# A nanobody against a pyrophosphokinase, mutation by mutation

The starting design is a 119-residue nanobody (VHH) that sits against its target mainly through CDR3. The target is 2-amino-4-hydroxy-6-hydroxymethyldihydropteridine pyrophosphokinase from Pseudomonadota. All structures and binding outcomes here are computed, and none is measured.

Target sequence: MKLAYVALGANLGDPIATVRAAIEALAALPGHRLKAVSSLYRTAPVGLLGQPDFINAVVALETPLLPESLLAELFAIEARFGRQRGIRNAPRTLDLDLLFHGDSHSDDPRLTLPHPRMHERAFVLAPLAEIAPAFILPGHGPITGLLDACADQGIERLPATALAA

Starting design: QLQLVESGGGLVQPGGSLRLSCEASGSDFGLYLMAWYRQAPGKQRELVAWINPLGITDYADSVKGRFTISRDNAKNTVYLQMNSLRPEDTAIYYCAAERSDLQDYTEHWGKGTPVTVSS

Backbone model:
């Protein structure tokens, strides 16, 4: 069993309901156990594209799967949510991103671990710091310092009732 | 940076078949959703088919049962097998690669390969 961290994001329809359903789907994977769930966070979309705000979260998930197998399950969950909408010109229904998988290190561009860009995103760092405040990101430093460096990115922590309802 | 090159287009009679190929240069091909779009003269570009990294596929209703999308990740290539071609399938066909990674949405497009279905 390894501890994996997965980032979730959605901005279409009812994105709070989408993220909650995705967390349940992760927890329901055979042999998996949900170890920690962050608050939900609201973030502004990038630039002036006119997209709705995103709802983001991070979970810590105990997994019996190797990184490649877990990534395949994440793609399957995304396809289940995306299949209802297709891929036309609509924004993404659900994004799942693998951040960590135990101490695994991979330079494979199809599965880079630790995730190579998490240090640039407040919508990852804030929920991750909530559930794992002592994390040192390899090559980048303590998570709290990295979050301070992203202070210009608009982010709002939602109340616990948003996750529970 | 992912670059896409389509091939296999041409002139074909109604009822004929063509197989389009799209070869990608780039080390992260396996993480992209690959899609075929087409644009007929005077019309808007429309989605034809897509295939995700797991091989899950979908098709526009107008081509379902006649076209098959597939991918070979070892060759960084996506294919569109087009059977039972009709004059209304005449268009420029574009390969696209689409990915979202921590809310960074990226698209890459080929230059297109023309397909003409005519007697």
């Amino acid at each position: 069993m390894k501890l994996a961290y997965v980032a979730l994001g959605a901005n279409l329809g009812d994105p709070i309901a989408t993220v909650r359903a995705a967390i349940e789907a992760l927890a329901a994977l055979p042999g998996h156990r949900l170890k920690a769930v962050s608050s939900l966070y609201r973030t502004a979309p990038v630039g002036l594209l006119g997209q709705p705000d995103f709802i983001n979260a991070v979970v810590a998930l105990e997994t019996p799967l190797l990184p490649e197998s877990l990534l395949a399950e994440l793609f399957a969950i995304e396809a289940r949510f995306g299949r209802q909408r297709g891929i036309r010109n609509a924004p993404r229904t659900l994004d799942l991103d693998l951040l960590f998988h135990g101490d695994s290190h991979s330079d494979d561009p199809r599965l880079t671990l630790p995730h190579p860009r998490m240090h640039e995103r407040a919508f990852v760092l804030a929920p991750l710091a909530e559930i794992a405040p002592a994390f040192i990101l390899p090559g980048h430093g303590p998570i709290t310092g990295l979050l301070d460096a992203c202070a210009d990115q608009g982010i709002e922590r939602l109340p616990a009732t948003a996750l529970a309802a | 940076q992912l670059q896409l090159v389509e091939s296999g287009g041409g002139l074909v009679q109604p009822g004929g078949s063509l197989r389009l190929s799209c070869e990608a240069s780039g080390s992260d091909f396996g993480l992209y959703l690959m899609a075929w779009y087409r644009q007929a003269p005077g019309k808007q570009r429309e989605l034809v088919a897509w295939i995700n990294p797991l091989g899950i596929t979908d098709y526009a209703d107008s081509v379902k049962g006649r076209f098959t999308i597939s991918r070979d990740n070892a060759k960084n290539t996506v294919y569109l097998q087009m059977n039972s071609l009709r004059p209304e399938d005449t268009a420029i066909y574009y390969c696209a690669a689409e990915r979202s990674d921590l809310q960074d949405y990226t698209e890459h497009w080929g230059k297109g390969t023309p397909v003409t279905v005519s007697s």

Numbering runs sequentially along each chain and follows no antibody scheme. In the binder's CDR3, L102 nestles among target residues including H115, F123 and V124, while D101 forms a salt bridge with target R117. Binder S100 and Q103 hydrogen-bond to target D95 and N56, respectively, and binder Y105 rests on target R92. Outside CDR3, binder L31 meets target P109 and R110, binder L47 meets target I87, and binder L54 meets target F75.

## The middle of CDR3

How does Q103G change predicted affinity? It falls, so the starting design stays. The binder's glutamine lies against target F54 and F123 and hydrogen-bonds to target N56. Glycine has no side chain to do either job, which probably explains the loss, though the variant cannot be placed reliably.

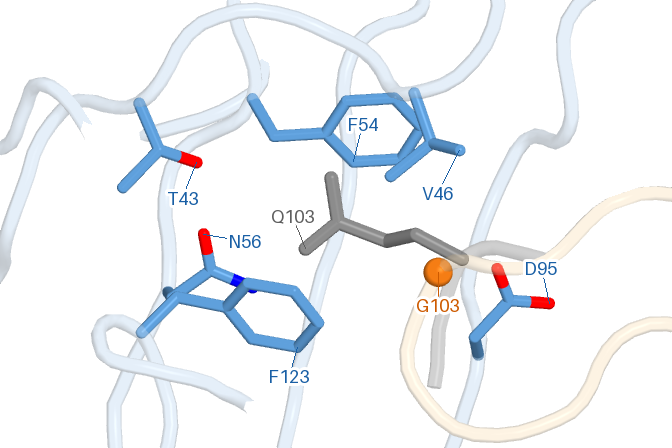
Q103G is shown near target F54, N56 and F123, with the old side chain in gray, the new residue in orange and target residues in blue. Each close-up shows one of several predicted models, with close polar atoms joined by dashes; the text follows the consensus of the predictions, so the two can differ.

Is the L102F variant worth synthesizing for tighter binding? No, it is predicted to bind worse than the starting design. The leucine is surrounded by target D97, H115, R117, M118, R121, F123 and V124, and its backbone hydrogen-bonds to that D97. A rigid ring may be too bulky for this space, but the variant's pose is too uncertain to tell.

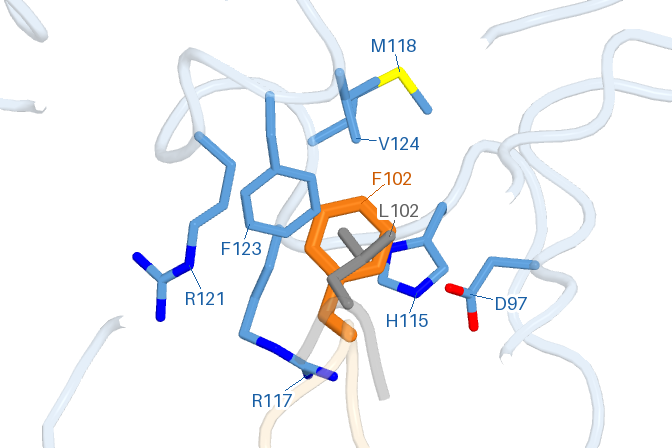
L102F is shown among target D97, H115, F123 and V124.

Does the Q103R variant bind more tightly than the starting design? No, predicted binding is essentially unchanged, and the mutation is set aside. Arginine keeps the glutamine's contacts with target F54, F123 and N56, and adds hydrogen bonds to target T43 and the A44 backbone. The pose shifts, and binder D104 gains a salt bridge with target R117. The cost of taking a charged group out of water may offset these gains.

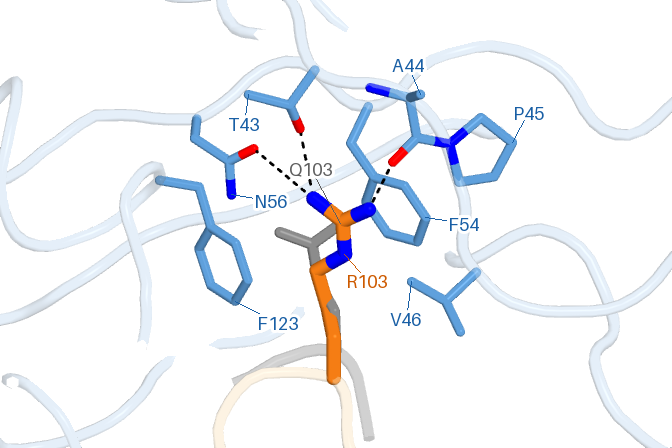
Q103R is shown with target T43, A44, F54, N56 and F123.

## Around the three loops

Would the S27Y variant be preferred over the starting design? No, neither is predicted to bind better, so serine stays. Neither side chain holds a lasting contact with the target from this CDR1 position. Elsewhere, binder L47 and W50 come to rest on target R83, without evident benefit.

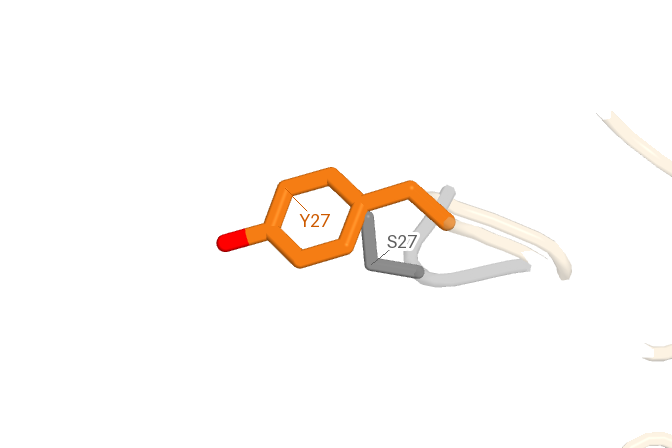
S27Y is shown with the old binder laid onto the new pose and no target residue near enough to draw.

If R99D, L102V and Y105W were adopted together, would they be worth keeping? No, predicted binding declines. In the starting CDR3, R99 sits near the like charge of target R117, L102 fills the space by target F123 and V124, and Y105 leans on target R92. The shorter valine may underfill its site, or tryptophan may crowd its own. With no dependable pose, the loss cannot be assigned to any one mutation.

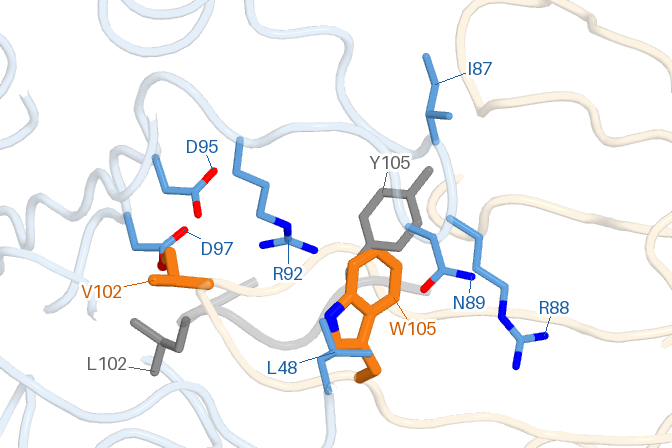
L102V and Y105W are shown with target residues including R92, D95 and D97.

Is the combination of D28S, N52S and E98D good or bad news for binding? Neither, according to the prediction, and the starting design stands. Binder D28 in CDR1 and E98 in CDR3 have no persistent target partner, and N52 in CDR2 only grazes target F75. There may be little to lose at these positions, although the variant's placement is uncertain.

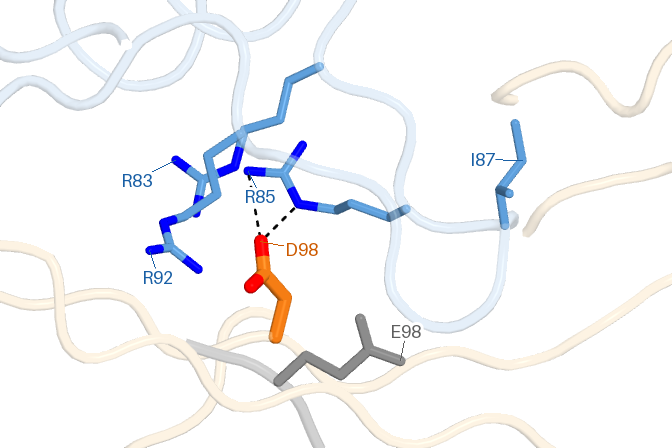
E98D is shown with target R83, R85, I87 and R92.

## CDR2 and its surroundings

What does binder L54F do to predicted affinity? It rises sharply, making this the best design so far. The leucine in CDR2 lies on target F75, whereas the phenylalanine, in a shifted pose, settles against target E68, R110 and L111. Binder L33 now covers target F75, and binder W50 meets target A72.

The broad ring plausibly suits the surface formed by the target's leucine and the carbon stems of its charged neighbors. The gain comes even though binder S100 and Q103 lose their hydrogen bonds to target D95 and N56.

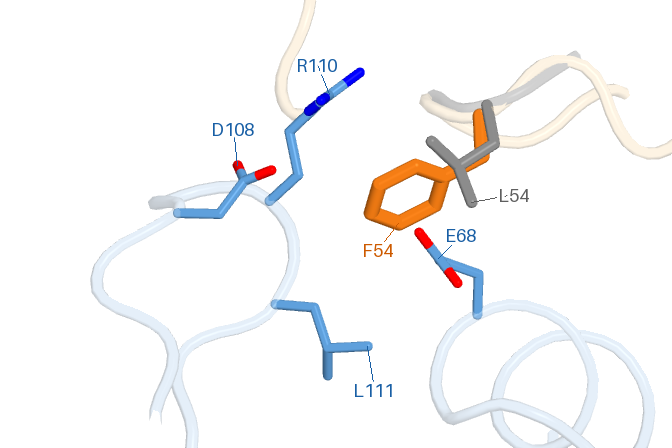
L54F is shown with target E68, R110 and L111, the old binder laid onto the new pose.

Is a variant with G30D, F54R and R99I worth making for tighter binding? No, it is predicted to bind far worse than the L54F design. Binder G30 and R99 only brush target R110 and P109, respectively, while binder F54 is seated against the target. Trading that ring for a positive charge near target R110 is the likeliest cause, but the mutations come together and yield no trustworthy pose.

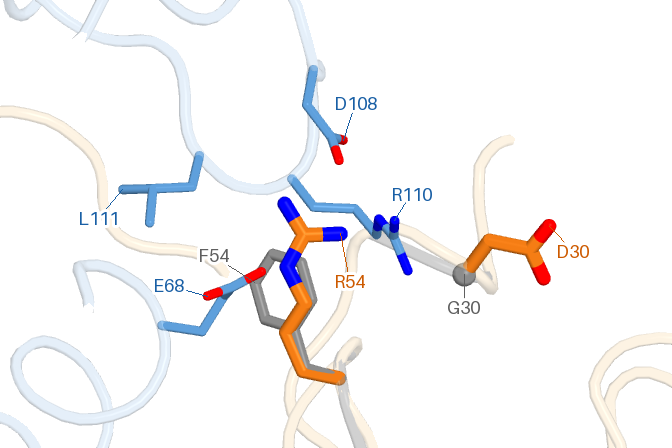
F54R and G30D are shown near target E68, R110 and L111, the variant laid onto the earlier design's pose.

## The polar contacts of CDR3

Does a variant with R99K, S100K and Q103R bind more tightly than the best design so far? Yes, it is predicted to, and all three mutations are carried forward. Binder S100 only skims target D95 and D97, but the longer, positive K100 forms salt bridges with target E78 and D97 and hydrogen-bonds to the target's L96 backbone. Binder R103 keeps the packing on target F54 and F123 and adds hydrogen bonds to target T43, N56 and the A44 backbone. Binder K99 finds no steady partner, while binder D104 pairs with target R121.

Since Q103R alone makes little difference in the starting design, lysine meeting the acidic residues is an attractive explanation. No variant isolates it, however.

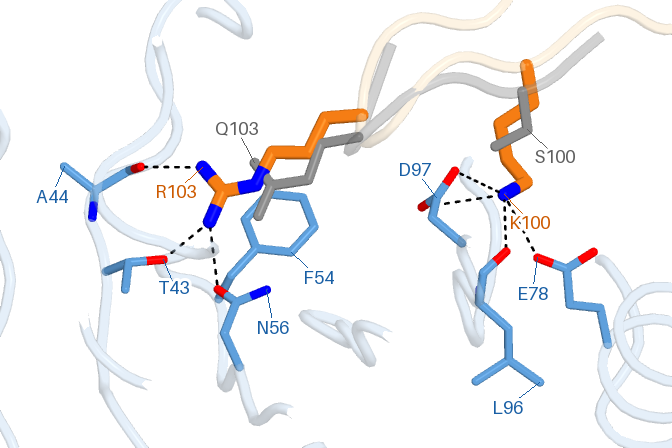
Q103R and S100K are shown with target T43, N56, E78, L96 and D97.

Would the Y105H variant be preferred over the best design so far? Yes, it is predicted to bind better, and it is kept. Histidine rests on target R92 as tyrosine does, and also hydrogen-bonds to target R92 and D95. Its compact ring can both donate and accept hydrogen bonds, which seems to suit this mixed-charge site. The gain comes despite binder L102 and D104 losing their contacts with target R121.

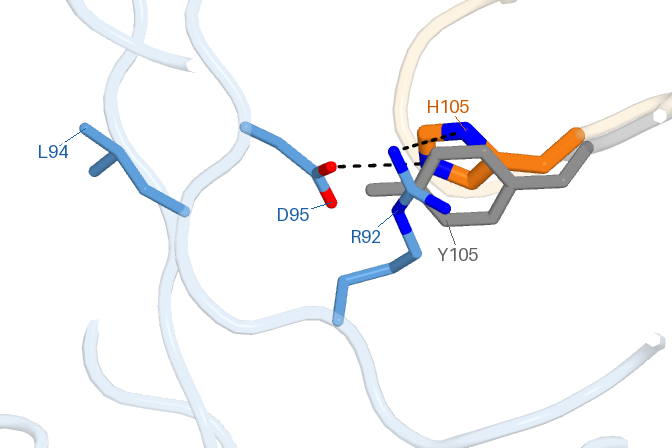
Y105H is shown with target R92, L94 and D95.

If R103G were adopted, would it be worth keeping? No, modelled binding declines, so arginine stays. Glycine gives up the hydrogen bonds to target T43, A44 and N56 and the packing on target F54 and F123, leaving only faint contact with target D95 and D97. It loses to both glutamine and arginine here, which suggests that the site needs a long side chain with a polar end.

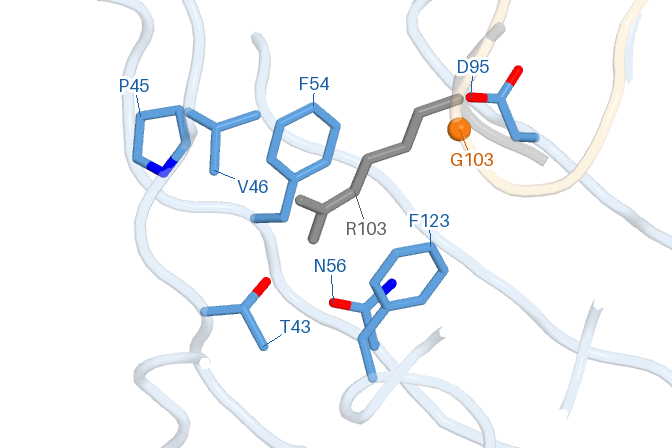
R103G is shown with target T43, F54, N56, D95 and F123.

## Rings and charges across CDR2 and CDR3

Is binder F54L good or bad news for binding? The prediction is very bad news, and phenylalanine stays. Leucine touches the same target residues, E68, R110 and L111, so the partners alone do not explain the drop. A larger, flatter ring may cover them more fully, which would agree with the gain from the opposite swap.

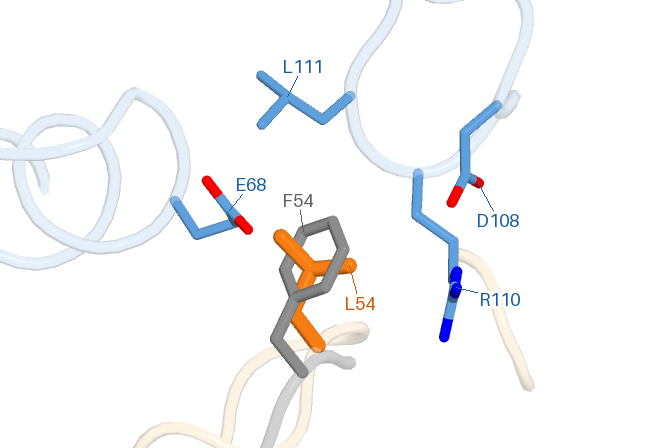
F54L is shown with target E68, D108, R110 and L111.

How does predicted affinity respond to binder F54G, R103H and H105F together? It falls steeply, and none is kept. Glycine removes the ring that lies on target E68, R110 and L111. Histidine at 103 has less reach toward target T43 and N56, and phenylalanine at 105 cannot make side-chain hydrogen bonds to target R92 and D95. Each could contribute, but their effects are not separated and the pose is unresolved.

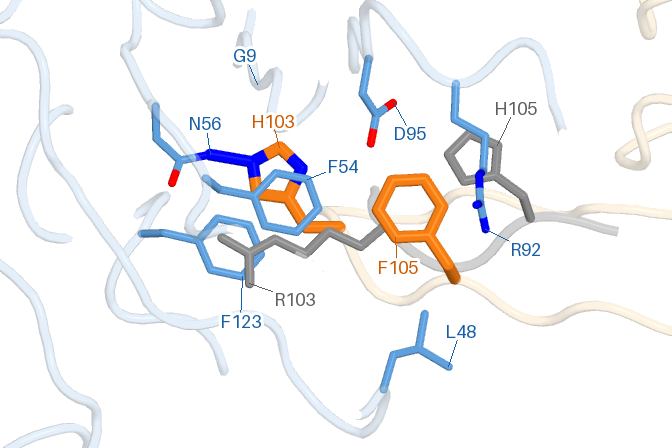
R103H and H105F are shown with target F54, N56, R92, D95 and F123.

Is the H105E variant worth synthesizing for tighter binding? No, it is expected to bind far worse than the best design so far. Glutamate might seem a natural partner for target R92, but it loses the histidine's hydrogen bonds and packing and ends up near the negative charge of target D95. Repulsion probably compounds the lost contacts.

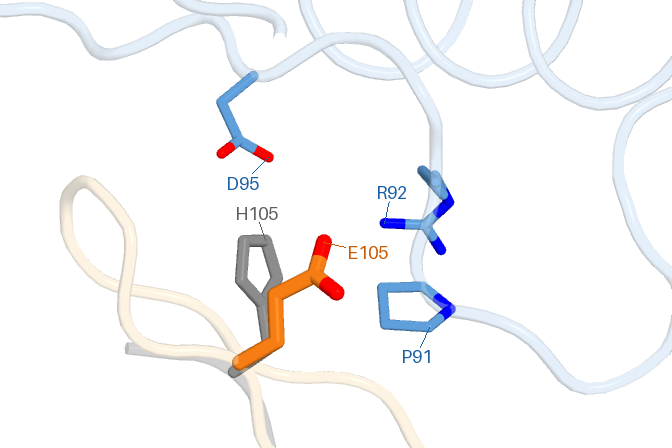
H105E is shown with target P91, R92 and D95.

Does the D101Y variant bind more tightly than the best design so far? No, predicted binding is much weaker, and aspartate stays. Binder D101 hydrogen-bonds to target H115 and lies against target R117 in a salt bridge. Tyrosine merely rests on that H115, and this packing apparently cannot replace the charge pair and hydrogen bond.

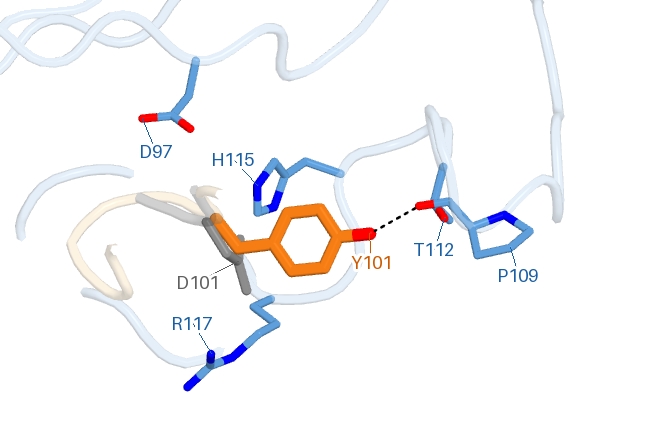
D101Y is shown with target D97, H115 and R117.

## What this target wants from a binder

The best design overall carries L54F, R99K, S100K, Q103R and Y105H. It is predicted to bind far better than the starting design, and its interface is modelled with confidence.

Final design: QLQLVESGGGLVQPGGSLRLSCEASGSDFGLYLMAWYRQAPGKQRELVAWINPFGITDYADSVKGRFTISRDNAKNTVYLQMNSLRPEDTAIYYCAAEKKDLRDHTEHWGKGTPVTVSS

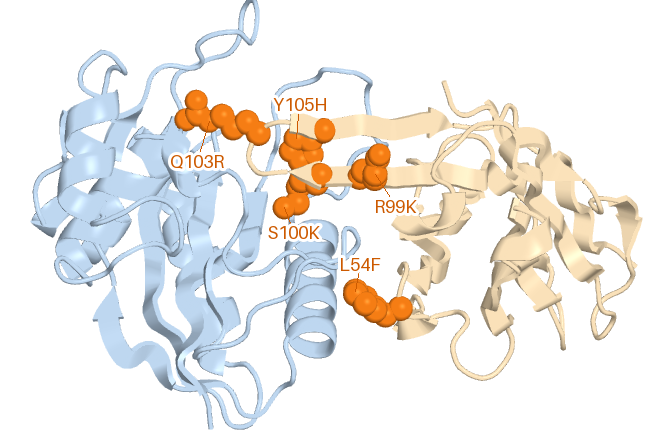
The whole final complex is shown with the target in pale blue, the binder in pale orange and the side chains that differ from the start as orange spheres.

In CDR2, the predictions favor an aromatic phenylalanine at binder position 54, against target E68, R110 and L111. Binder L31, L33, W50, P53 and I56 supply the surrounding packing.

In CDR3, they favor aspartate at 101 for target H115 and R117, leucine at 102 beside target F123 and V124, a long polar side chain at 103, and histidine at 105 between target R92 and D95. Lysine at 100 complements target E78 and D97, though its support comes only from a combined change. The mutations tried at binder positions 27, 28, 52 and 98 make little difference.

The predictions argue against leucine at 54, tyrosine in place of the acid at 101, a bulky ring at 102, glycine at 103 and a negative charge at 105.